# A nanobody interface on an SMI1/KNR4 family protein

The target is an SMI1/KNR4 family protein from Bacteroidota, possibly a single domain of it. The binder is a nanobody of 126 residues.

Target sequence: MSTEIGIKRIEKTLNYSFPRLYREFLLKLEPDQVYEVNNLGIYLYGINDLIERNETYEVLEYEPDYFLIGQDGDLAYFIKKDNSEQIFSNDLGALGSLDMENESKDINELLTRKG

Starting nanobody: QVQLVESGGGLVQAGDSLRLSCAASGRFFKGFDYGWFRQALGKEREFVAVISWSGGSTYYTDSVKGRFTISRDNAKNTVYLQMNSLKPEDTAVYYCARLAPLVRPFSPDDIRASYWGQGTQVTVSS

Predicted structure:
């Protein structure tokens, strides 16, 4: 399945369109890829893992306004289901209990992070 | 915080089998990748086998391919290492570890352990 078709299928399922910069990032990955940001231990999922990762961590149940896009151990990274490019984080064990933290203004800022 | 507890080690004869178990605590066991490592006396710790979060991808160091099998049981929060046709060279302390996500495409150089168990001794006599 092409990455473009896969993205559209996910967006249809979510009734939500990914923000432009995040969509562009996904288009650069192989569907099965797990991408590490600059050896920092931050791992971003390709399209074939997105639905399963959100299901495994029960994101819809605890944080229905957010979509999980990656992780660094127990710290998870999210986009909000709106028009924002903002990247958020939260501890996987605290979903539904703690407020999201602002991490980056967009995916590209996250991708250029240096330790 | 995750805790990992290995069991199933012991003293066996060459050619015997053992099954190691690693019980993992934590809410999201099935969300993570796991591996077995070993450290023989006087040597550095080396990777033995790793298993992806889905269980669909496994990878082994060359010296154990065909003899060892890693598996996981998400209902029991447990990772296993089935060790067949054991050799004296397999003697080591075996450690279970929770890993940073295994990158795809896979490379052994990218395996990173985040949390370690205390280890279980396997001794294989000739």
């Amino acid at each position: 399945m092409s990455t473009e078709i896969g993205i559209k299928r996910i967006e249809k399922t979510l009734n939500y369109s990914f923000p432009r910069l995040y969509r562009e990032f996904l288009l650069k990955l192989e569907p099965d890829q797990v991408y590490e940001v600059n050896n920092l231990g931050i791992y971003l999922y390709g399209i074939n893992d997105l639905i399963e990762r959100n299901e495994t961590y029960e994101v819809l149940e605890y944080e229905p306004d957010y979509f999980l896009i990656g992780q660094d151990g127990d710290l998870a990274y999210f986009i909000k289901k709106d028009n924002s490019e903002q990247i958020f984080s939260n501890d996987l064990g605290a979903l539904g209990s703690l407020d999201m933290e602002n991490e980056s203004k967009d995916i590209n800022e996250l991708l250029t992070r240096k330790g | 915080q995750v805790q990992l507890v290995e069991s199933g080690g012991g003293l066996v004869q060459a050619g015997d089998s053992l099954r190691l178990s690693c019980a993992a605590s934590g809410r999201f066991f099935k969300g993570f990748d796991y591996g077995w490592f070993r450290q023989a006396l006087g040597k550095e710790r080396e990777f033995v086998a790793v298993i992806s979060w889905s269980g669909g991808s496994t990878y082994y160091t060359d010296s154990v391919k065909g003899r060892f099998t890693i598996s996981r049981d998400n209902a029991k929060n447990t990772v296993y290492l089935q060790m067949n046709s054991l050799k004296p060279e397999d003697t080591a302390v075996y450690y279970c570890a929770r890993l940073a996500p295994l990158v795809r495409p896979f490379s052994p150089d990218d395996i990173r352990a985040s949390y370690w168990g205390q280890g279980t001794q396997v001794t294989v006599s000739s």

The site combines target strand residues E36, Y43 and Q71, a helical stretch bearing target R53 and Y57, and loops around target D74 and L92. It offers aromatic surfaces and acidic side chains to the nanobody's three binding loops, CDR1, CDR2 and CDR3.

Numbering is sequential along each chain and follows no antibody scheme. Residues belong to the nanobody unless marked as the target's. Each step mutates the best design so far, called the parent, and is compared with it. All structures and binding effects here are computed, not measured.

## CDR3 and CDR1 around target G73

The first step makes A100E and S114D in CDR3. A100 rests against target Y43, while S114 has no lasting contact. Introducing the pair is predicted to raise binding, and this variant becomes the parent.

E100 keeps the contact with target Y43 and hydrogen-bonds to the backbone of target G73, which D114 just grazes. The added contacts may outweigh the cost of placing a negative charge near target D72.

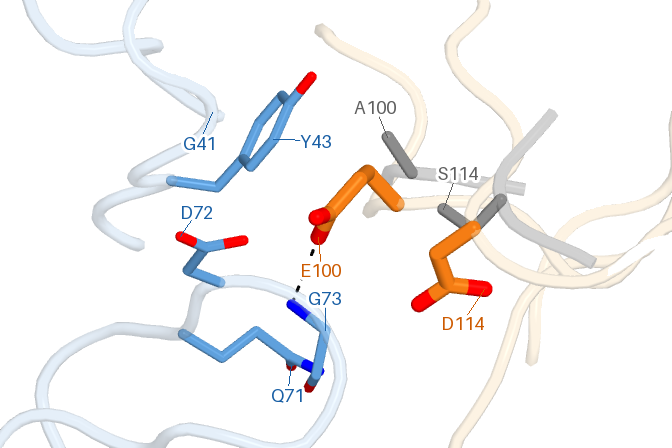
A100E and S114D near target Y43, D72 and G73, with old side chains gray, new ones orange and target residues blue. Dashes in these pictures mark polar contacts in a single prediction; the text goes by what most predictions agree on, which may be fewer bonds.

The next step combines F28Y and F32Q in CDR1 with E100D. F28 lies against target Y57, E58 and L92, F32 against target Y57 and G73, and E100 reaches target Y43 and G73. Against the parent, the computed outcome is strongly negative for binding.

No reliable bound arrangement emerges, so any explanation is an inference from the parent. Glutamine removes an aromatic ring, and aspartate may be too short to keep the backbone hydrogen bond.

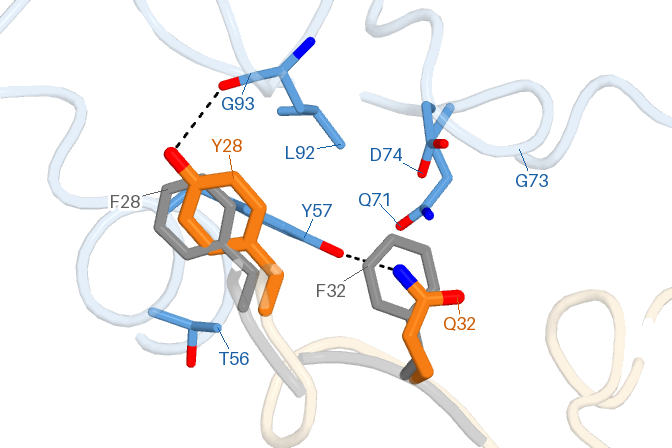
F28Y and F32Q beside target Y57, G73 and L92.

E100M, P105Y and F106G follow, all in CDR3. Of the old residues, only E100 steadily touches the target, at Y43 and G73, with target D72 close by. The model suggests that these mutations greatly enhance recognition, and all three pass into the new parent alongside D114.

M100 nestles against target Y43, Q71 and G73, while Y105 and G106 make no stable contact. Elsewhere, R27 gains packing with target G93 and a hydrogen bond to the backbone of target L95, and K30 forms a salt bridge with target E58. W53 loses contact with target R53, as does P101 with target Y43. Methionine plausibly keeps the reach of glutamate without its repulsion, although the other two mutations may contribute by reshaping the loop.

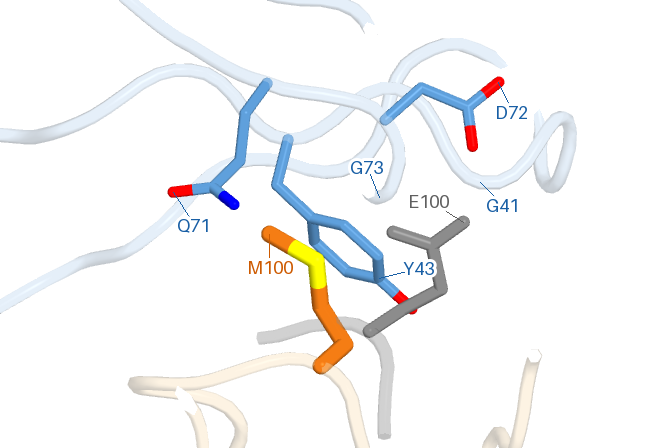
E100M among target Y43, Q71, D72 and G73.

## The acidic side chains of the site

K30Q, W53N and D114T span all three loops. K30 touches target T56 and pairs with target E58, W53 leans on target E52, and D114 brushes target G73. Placed in the parent, these mutations shift predicted binding very unfavorably.

The variant cannot be placed with confidence. Removing both a salt bridge and a broad aromatic surface probably weakens its hold on the helical region.

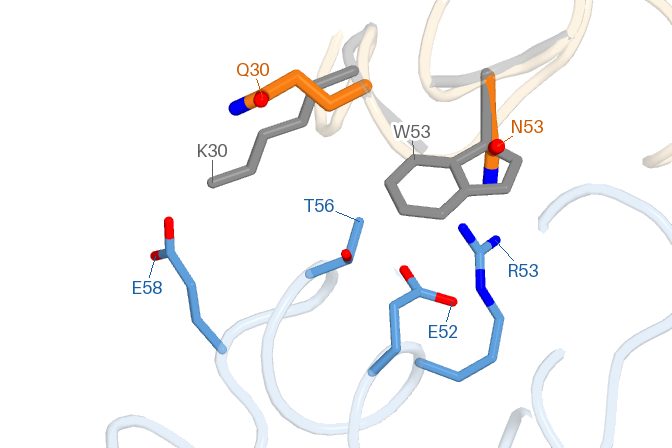
W53N and K30Q, overlaid on the parent's pose, near target E52, T56 and E58.

Another step makes R27M, R112I and Y115R. R27 lies against target Y62 and hydrogen-bonds to the backbone of target G93 and L95. R112 pairs with target E36, and Y115 hydrogen-bonds to target D74. Introducing the three is expected to lower binding sharply.

I112 settles against target Y43, while M27 and R115 only skim target D74. The hydrophobic replacements cannot reproduce the arginines' polar bonds, and a new arginine near an acid apparently does not compensate.

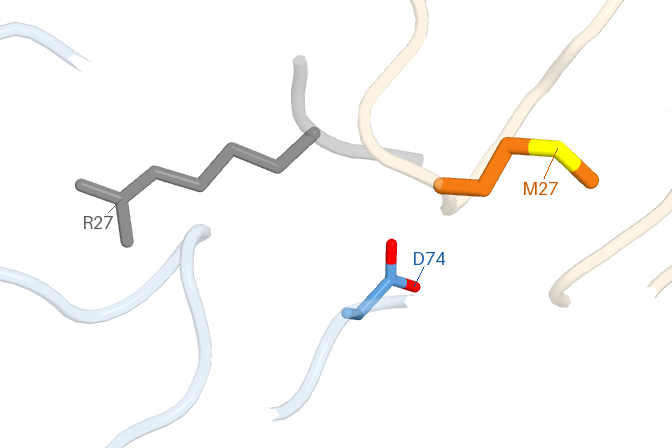
R27M near target D74, with the parent overlaid on the variant's pose.

R98Q and M100I alter the salt bridge to target D74 and the side chain lying on target Y43, Q71 and G73. The computed result is strongly negative for binding relative to the parent.

The model finds no convincing complex. Glutamine lacks the charge of arginine, and isoleucine, which branches next to the backbone, may fit less easily than flexible methionine.

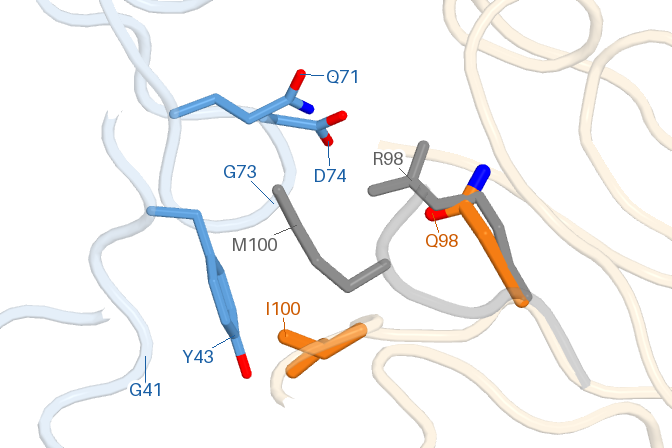
M100I and R98Q, overlaid on the parent's pose, near target Y43, Q71 and D74.

## The helix and the neighboring strands

The next mutations are G31S, F32P and W53G. G31 makes backbone hydrogen bonds with target R53 and Y57, F32 contacts target Y57 and G73, and W53 meets target E52. The model suggests that the combination severely hinders recognition.

Its binding geometry is uncertain. Two aromatic side chains disappear, and proline may distort the backbone beside position 31.

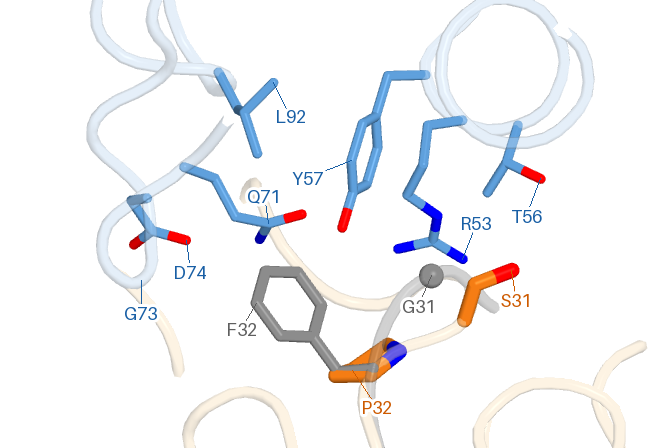
F32P and G31S, overlaid on the parent's pose, near target R53, Y57 and G73.

M100L comes with D109E and D110N. M100 contacts target Y43, Q71 and G73, whereas neither aspartate has a steady partner on the target. In the parent, these mutations cause a large unfavorable shift in predicted binding.

No dependable pose results, despite the conservative chemistry. Branched leucine may fit poorly where methionine lies, but the aspartates could also matter by supporting the shape of CDR3.

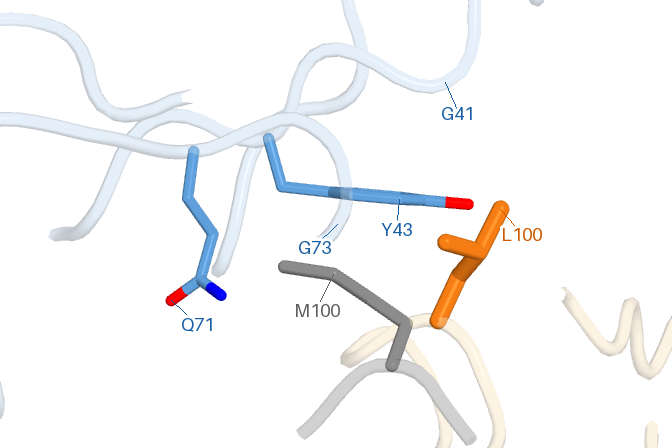
M100L beside target Y43, Q71 and G73.

G31W, W53H and V103L are tried together. G31 bonds with target R53 and Y57, W53 touches target E52, and V103 sits on target Y43. Introducing them is predicted to reduce binding greatly.

The model does not settle on a complex. Tryptophan may crowd a position where glycine lets the backbone approach the helix, though its effect is not isolated.

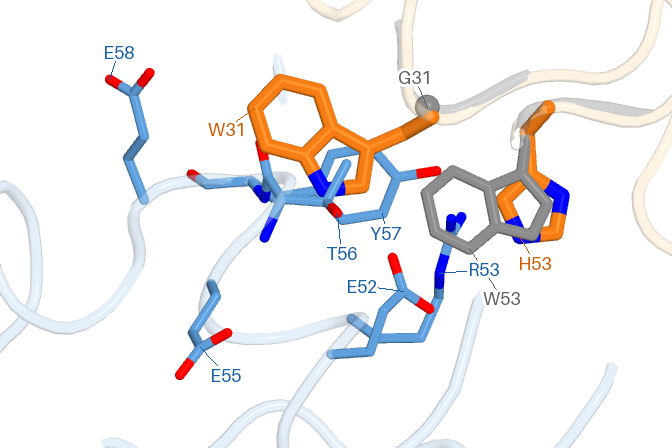
G31W and W53H, overlaid on the parent's pose, near target E52, R53 and Y57.

F28I and L102T change two hydrophobic residues. F28 contacts target Y57, E58 and L92, and L102 sits among target V34, Y45, D49 and R53. Compared with the parent, the computed effect on binding is strongly negative.

No trustworthy contacts can be assigned. Both replacements are smaller and threonine is more polar, so both patches may be less well covered.

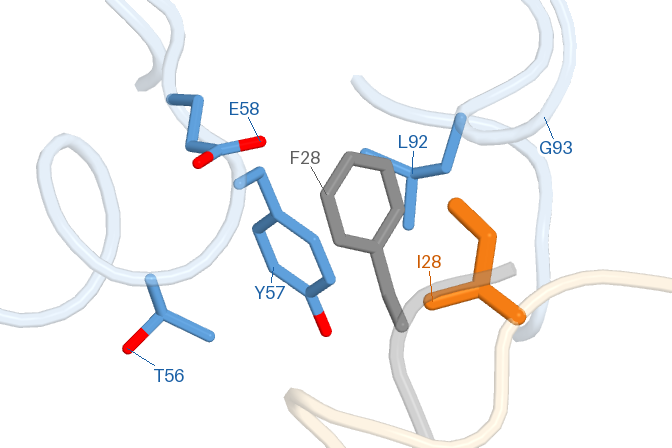
F28I beside target Y57, E58 and L92.

L102M is paired with Y115I. L102 occupies the same patch around target V34 and Y45, and Y115 bonds to target D74. The model suggests that the pair hinders recognition, though less severely than the preceding step.

M102 retains target V34, D49 and R53 but loses target Y45. I115 has no steady contact, and F32 parts from target Y57. Either the missing hydrogen bond or the reduced packing could explain the decline.

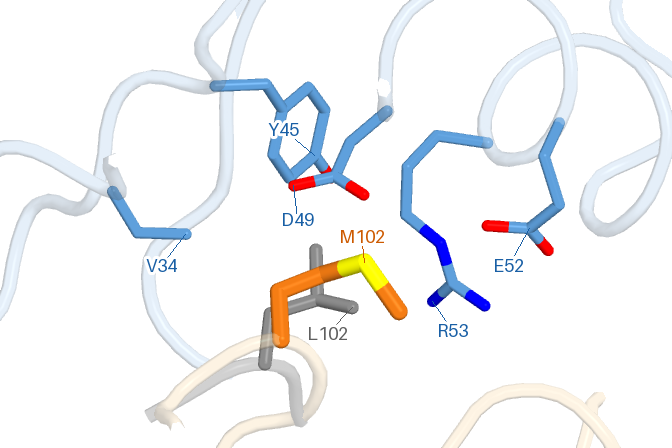
L102M among target V34, Y45, D49 and R53.

## Target Y57 and the surrounding surface

The following step makes F28N, F32Y and R104Q. Both phenylalanines touch target Y57, with F28 also on target E58 and L92 and F32 on target G73. R104 only grazes target D32. Placed in the parent, the set shifts modelled binding sharply downward.

N28 still touches target Y57 and hydrogen-bonds to the backbone of target L92. Y32 bonds to target G73 and D74, and Q104 has no stable partner. However, R27 loses its bond to target L95, K30 its salt bridge, and M100 its contact with target Q71. New hydrogen bonds thus seem insufficient to repay lost aromatic packing and disturbed contacts elsewhere.

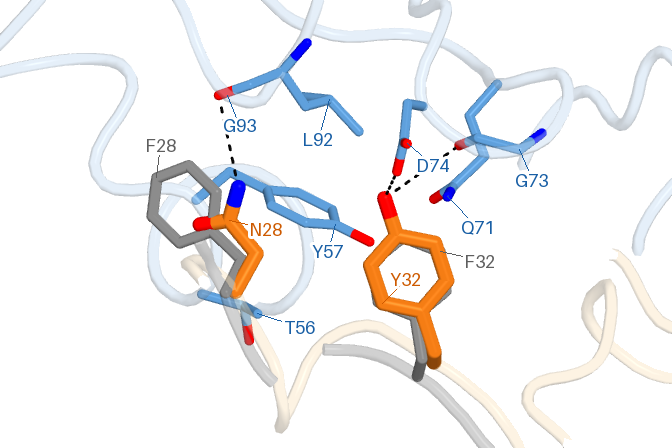
F32Y and F28N near target Y57, G73, D74 and L92.

R27K, G31L and R98H come next. R27 engages target Y62, G93 and L95, G31 bonds with target R53 and Y57, and R98 pairs with target D74. Introducing these mutations is expected to weaken binding greatly.

The pose is unresolved. Lysine keeps the charge but lacks arginine's spread of hydrogen-bond donors, histidine is shorter and mostly neutral, and leucine adds bulk near the helix. Any of these could be responsible.

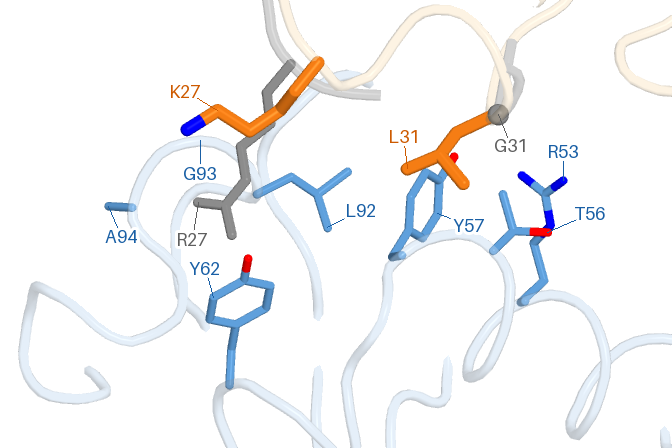
R27K and G31L, overlaid on the parent's pose, near target R53, Y57, Y62 and G93.

P101E and L102V change neighbors in CDR3. P101 rests on target R53 and Q71, and L102 on target V34, Y45, D49 and R53. The computed outcome is far poorer binding than the parent's.

No credible complex is obtained. Replacing proline may loosen the loop while adding negative charge at an acidic site, and valine may not reach as far as leucine.

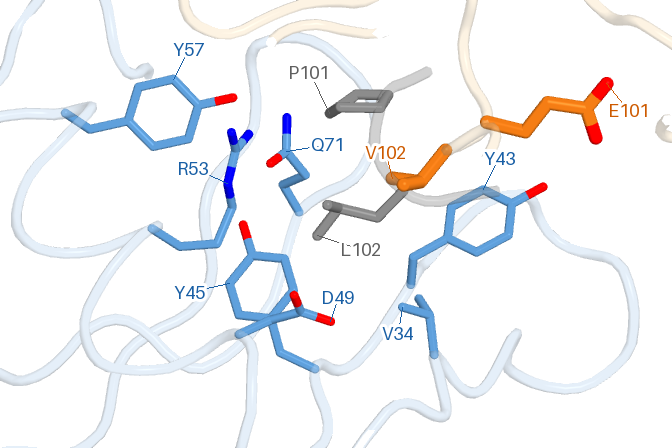
L102V and P101E, overlaid on the parent's pose, near target V34, Y45, R53 and Q71.

Y34F is combined with M100A and D114S, which restore starting residues. Y34 has no regular target contact, M100 covers target Y43, Q71 and G73, and D114 lightly touches target G73. The model suggests that recognition is greatly impaired.

The nanobody has no well-defined placement. Alanine probably leaves much of methionine's surface uncovered, while the contacts say nothing about the role of Y34F.

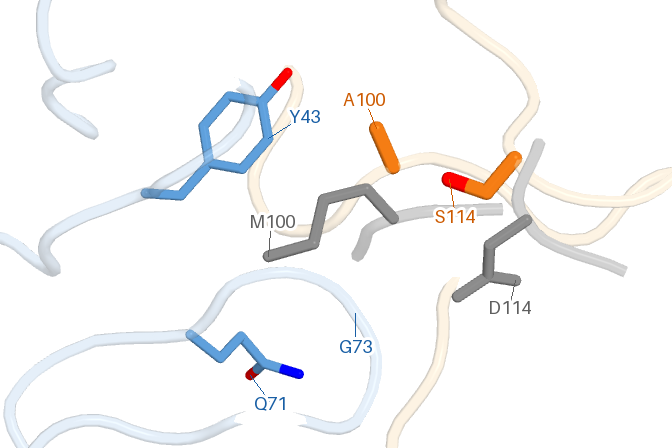
M100A and D114S beside target Y43, Q71 and G73.

## Contacts at target E36, D74 and G93

R98Q now appears with R112Y. The two arginines form salt bridges with target D74 and E36, respectively. When placed in the parent, the pair moves predicted binding far in the unfavorable direction.

Q98 scarcely reaches target D74, Y112 hydrogen-bonds to target Y43, and Y115 loses its bond to target D74. Neutral polar contacts appear to be poor substitutes for these charge pairs.

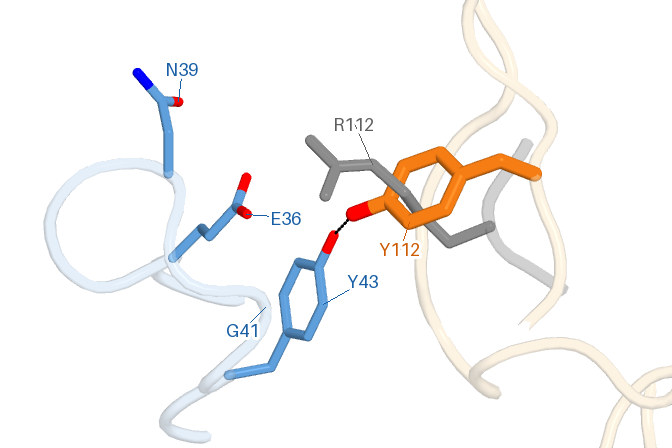
R112Y near target E36 and Y43.

R27H and R112M replace the arginine at target Y62, G93 and L95 and the one paired with target E36. Introducing both is predicted to lower binding steeply.

The model offers no reliable arrangement. Histidine may be too short to bridge the target backbone groups, and methionine cannot form a salt bridge.

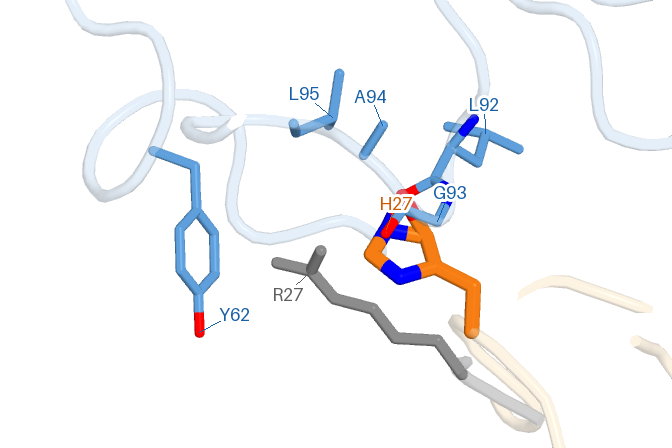
R27H beside target Y62, G93 and L95.

G31R and R98W alter the glycine bonded to target R53 and Y57 and the arginine paired with target D74. Against the parent, the computed outcome is strongly negative for binding.

The bound geometry is again uncertain. R31 would bring bulk and positive charge near target R53, while W98 would give up the charge pairing, and either could account for the loss.

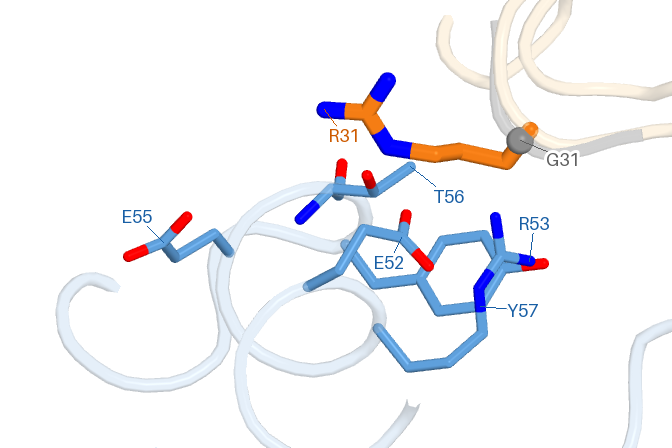
G31R, overlaid on the parent's pose, near target R53, T56 and Y57.

## The interface as a whole

The best design is the one from the third step, carrying A100M, P105Y, F106G and S114D relative to the start. It is predicted to bind far better than the starting nanobody, with moderate confidence in the modelled interface.

Final nanobody: QVQLVESGGGLVQAGDSLRLSCAASGRFFKGFDYGWFRQALGKEREFVAVISWSGGSTYYTDSVKGRFTISRDNAKNTVYLQMNSLKPEDTAVYYCARLMPLVRYGSPDDIRADYWGQGTQVTVSS

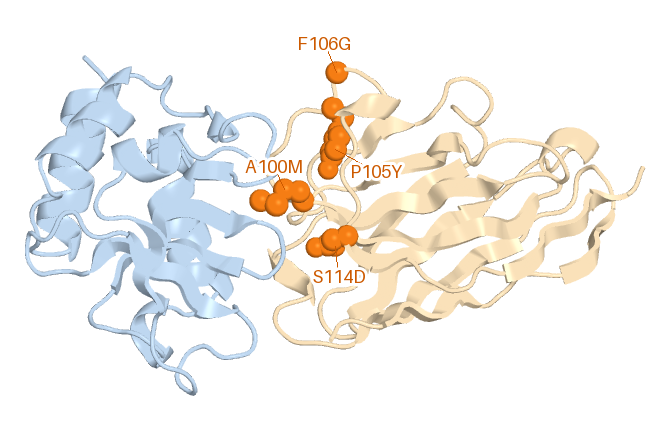
The whole final complex, with the target pale blue, the nanobody pale orange and side chains that differ from the start as orange spheres.

Because every step changes several residues, the preferences of individual positions remain inferences. In CDR3, the predictions favor a long, unbranched, uncharged side chain at 100, with methionine lying against target Y43, Q71 and G73. Proline at 101, leucine at 102 and valine at 103 extend this hydrophobic surface. Arginines at 98 and 112 complement target D74 and E36, and tyrosine at 115 adds a hydrogen bond. Y105, G106 and D114 accompany the gains but have little or no direct contact.

In CDR1, the predictions favor arginine at 27 for the backbone of target G93 and L95, phenylalanines at 28 and 32 around target Y57, lysine at 30 opposite target E58, and glycine at 31 against the helix. In CDR2, they favor tryptophan at 53.

They disfavor combinations that neutralize the salt bridges, enlarge position 31, shrink the hydrophobic contacts, or put short or branched side chains at 100. A new hydrogen bond is not expected to help when it comes at the expense of this packing and charge pairing.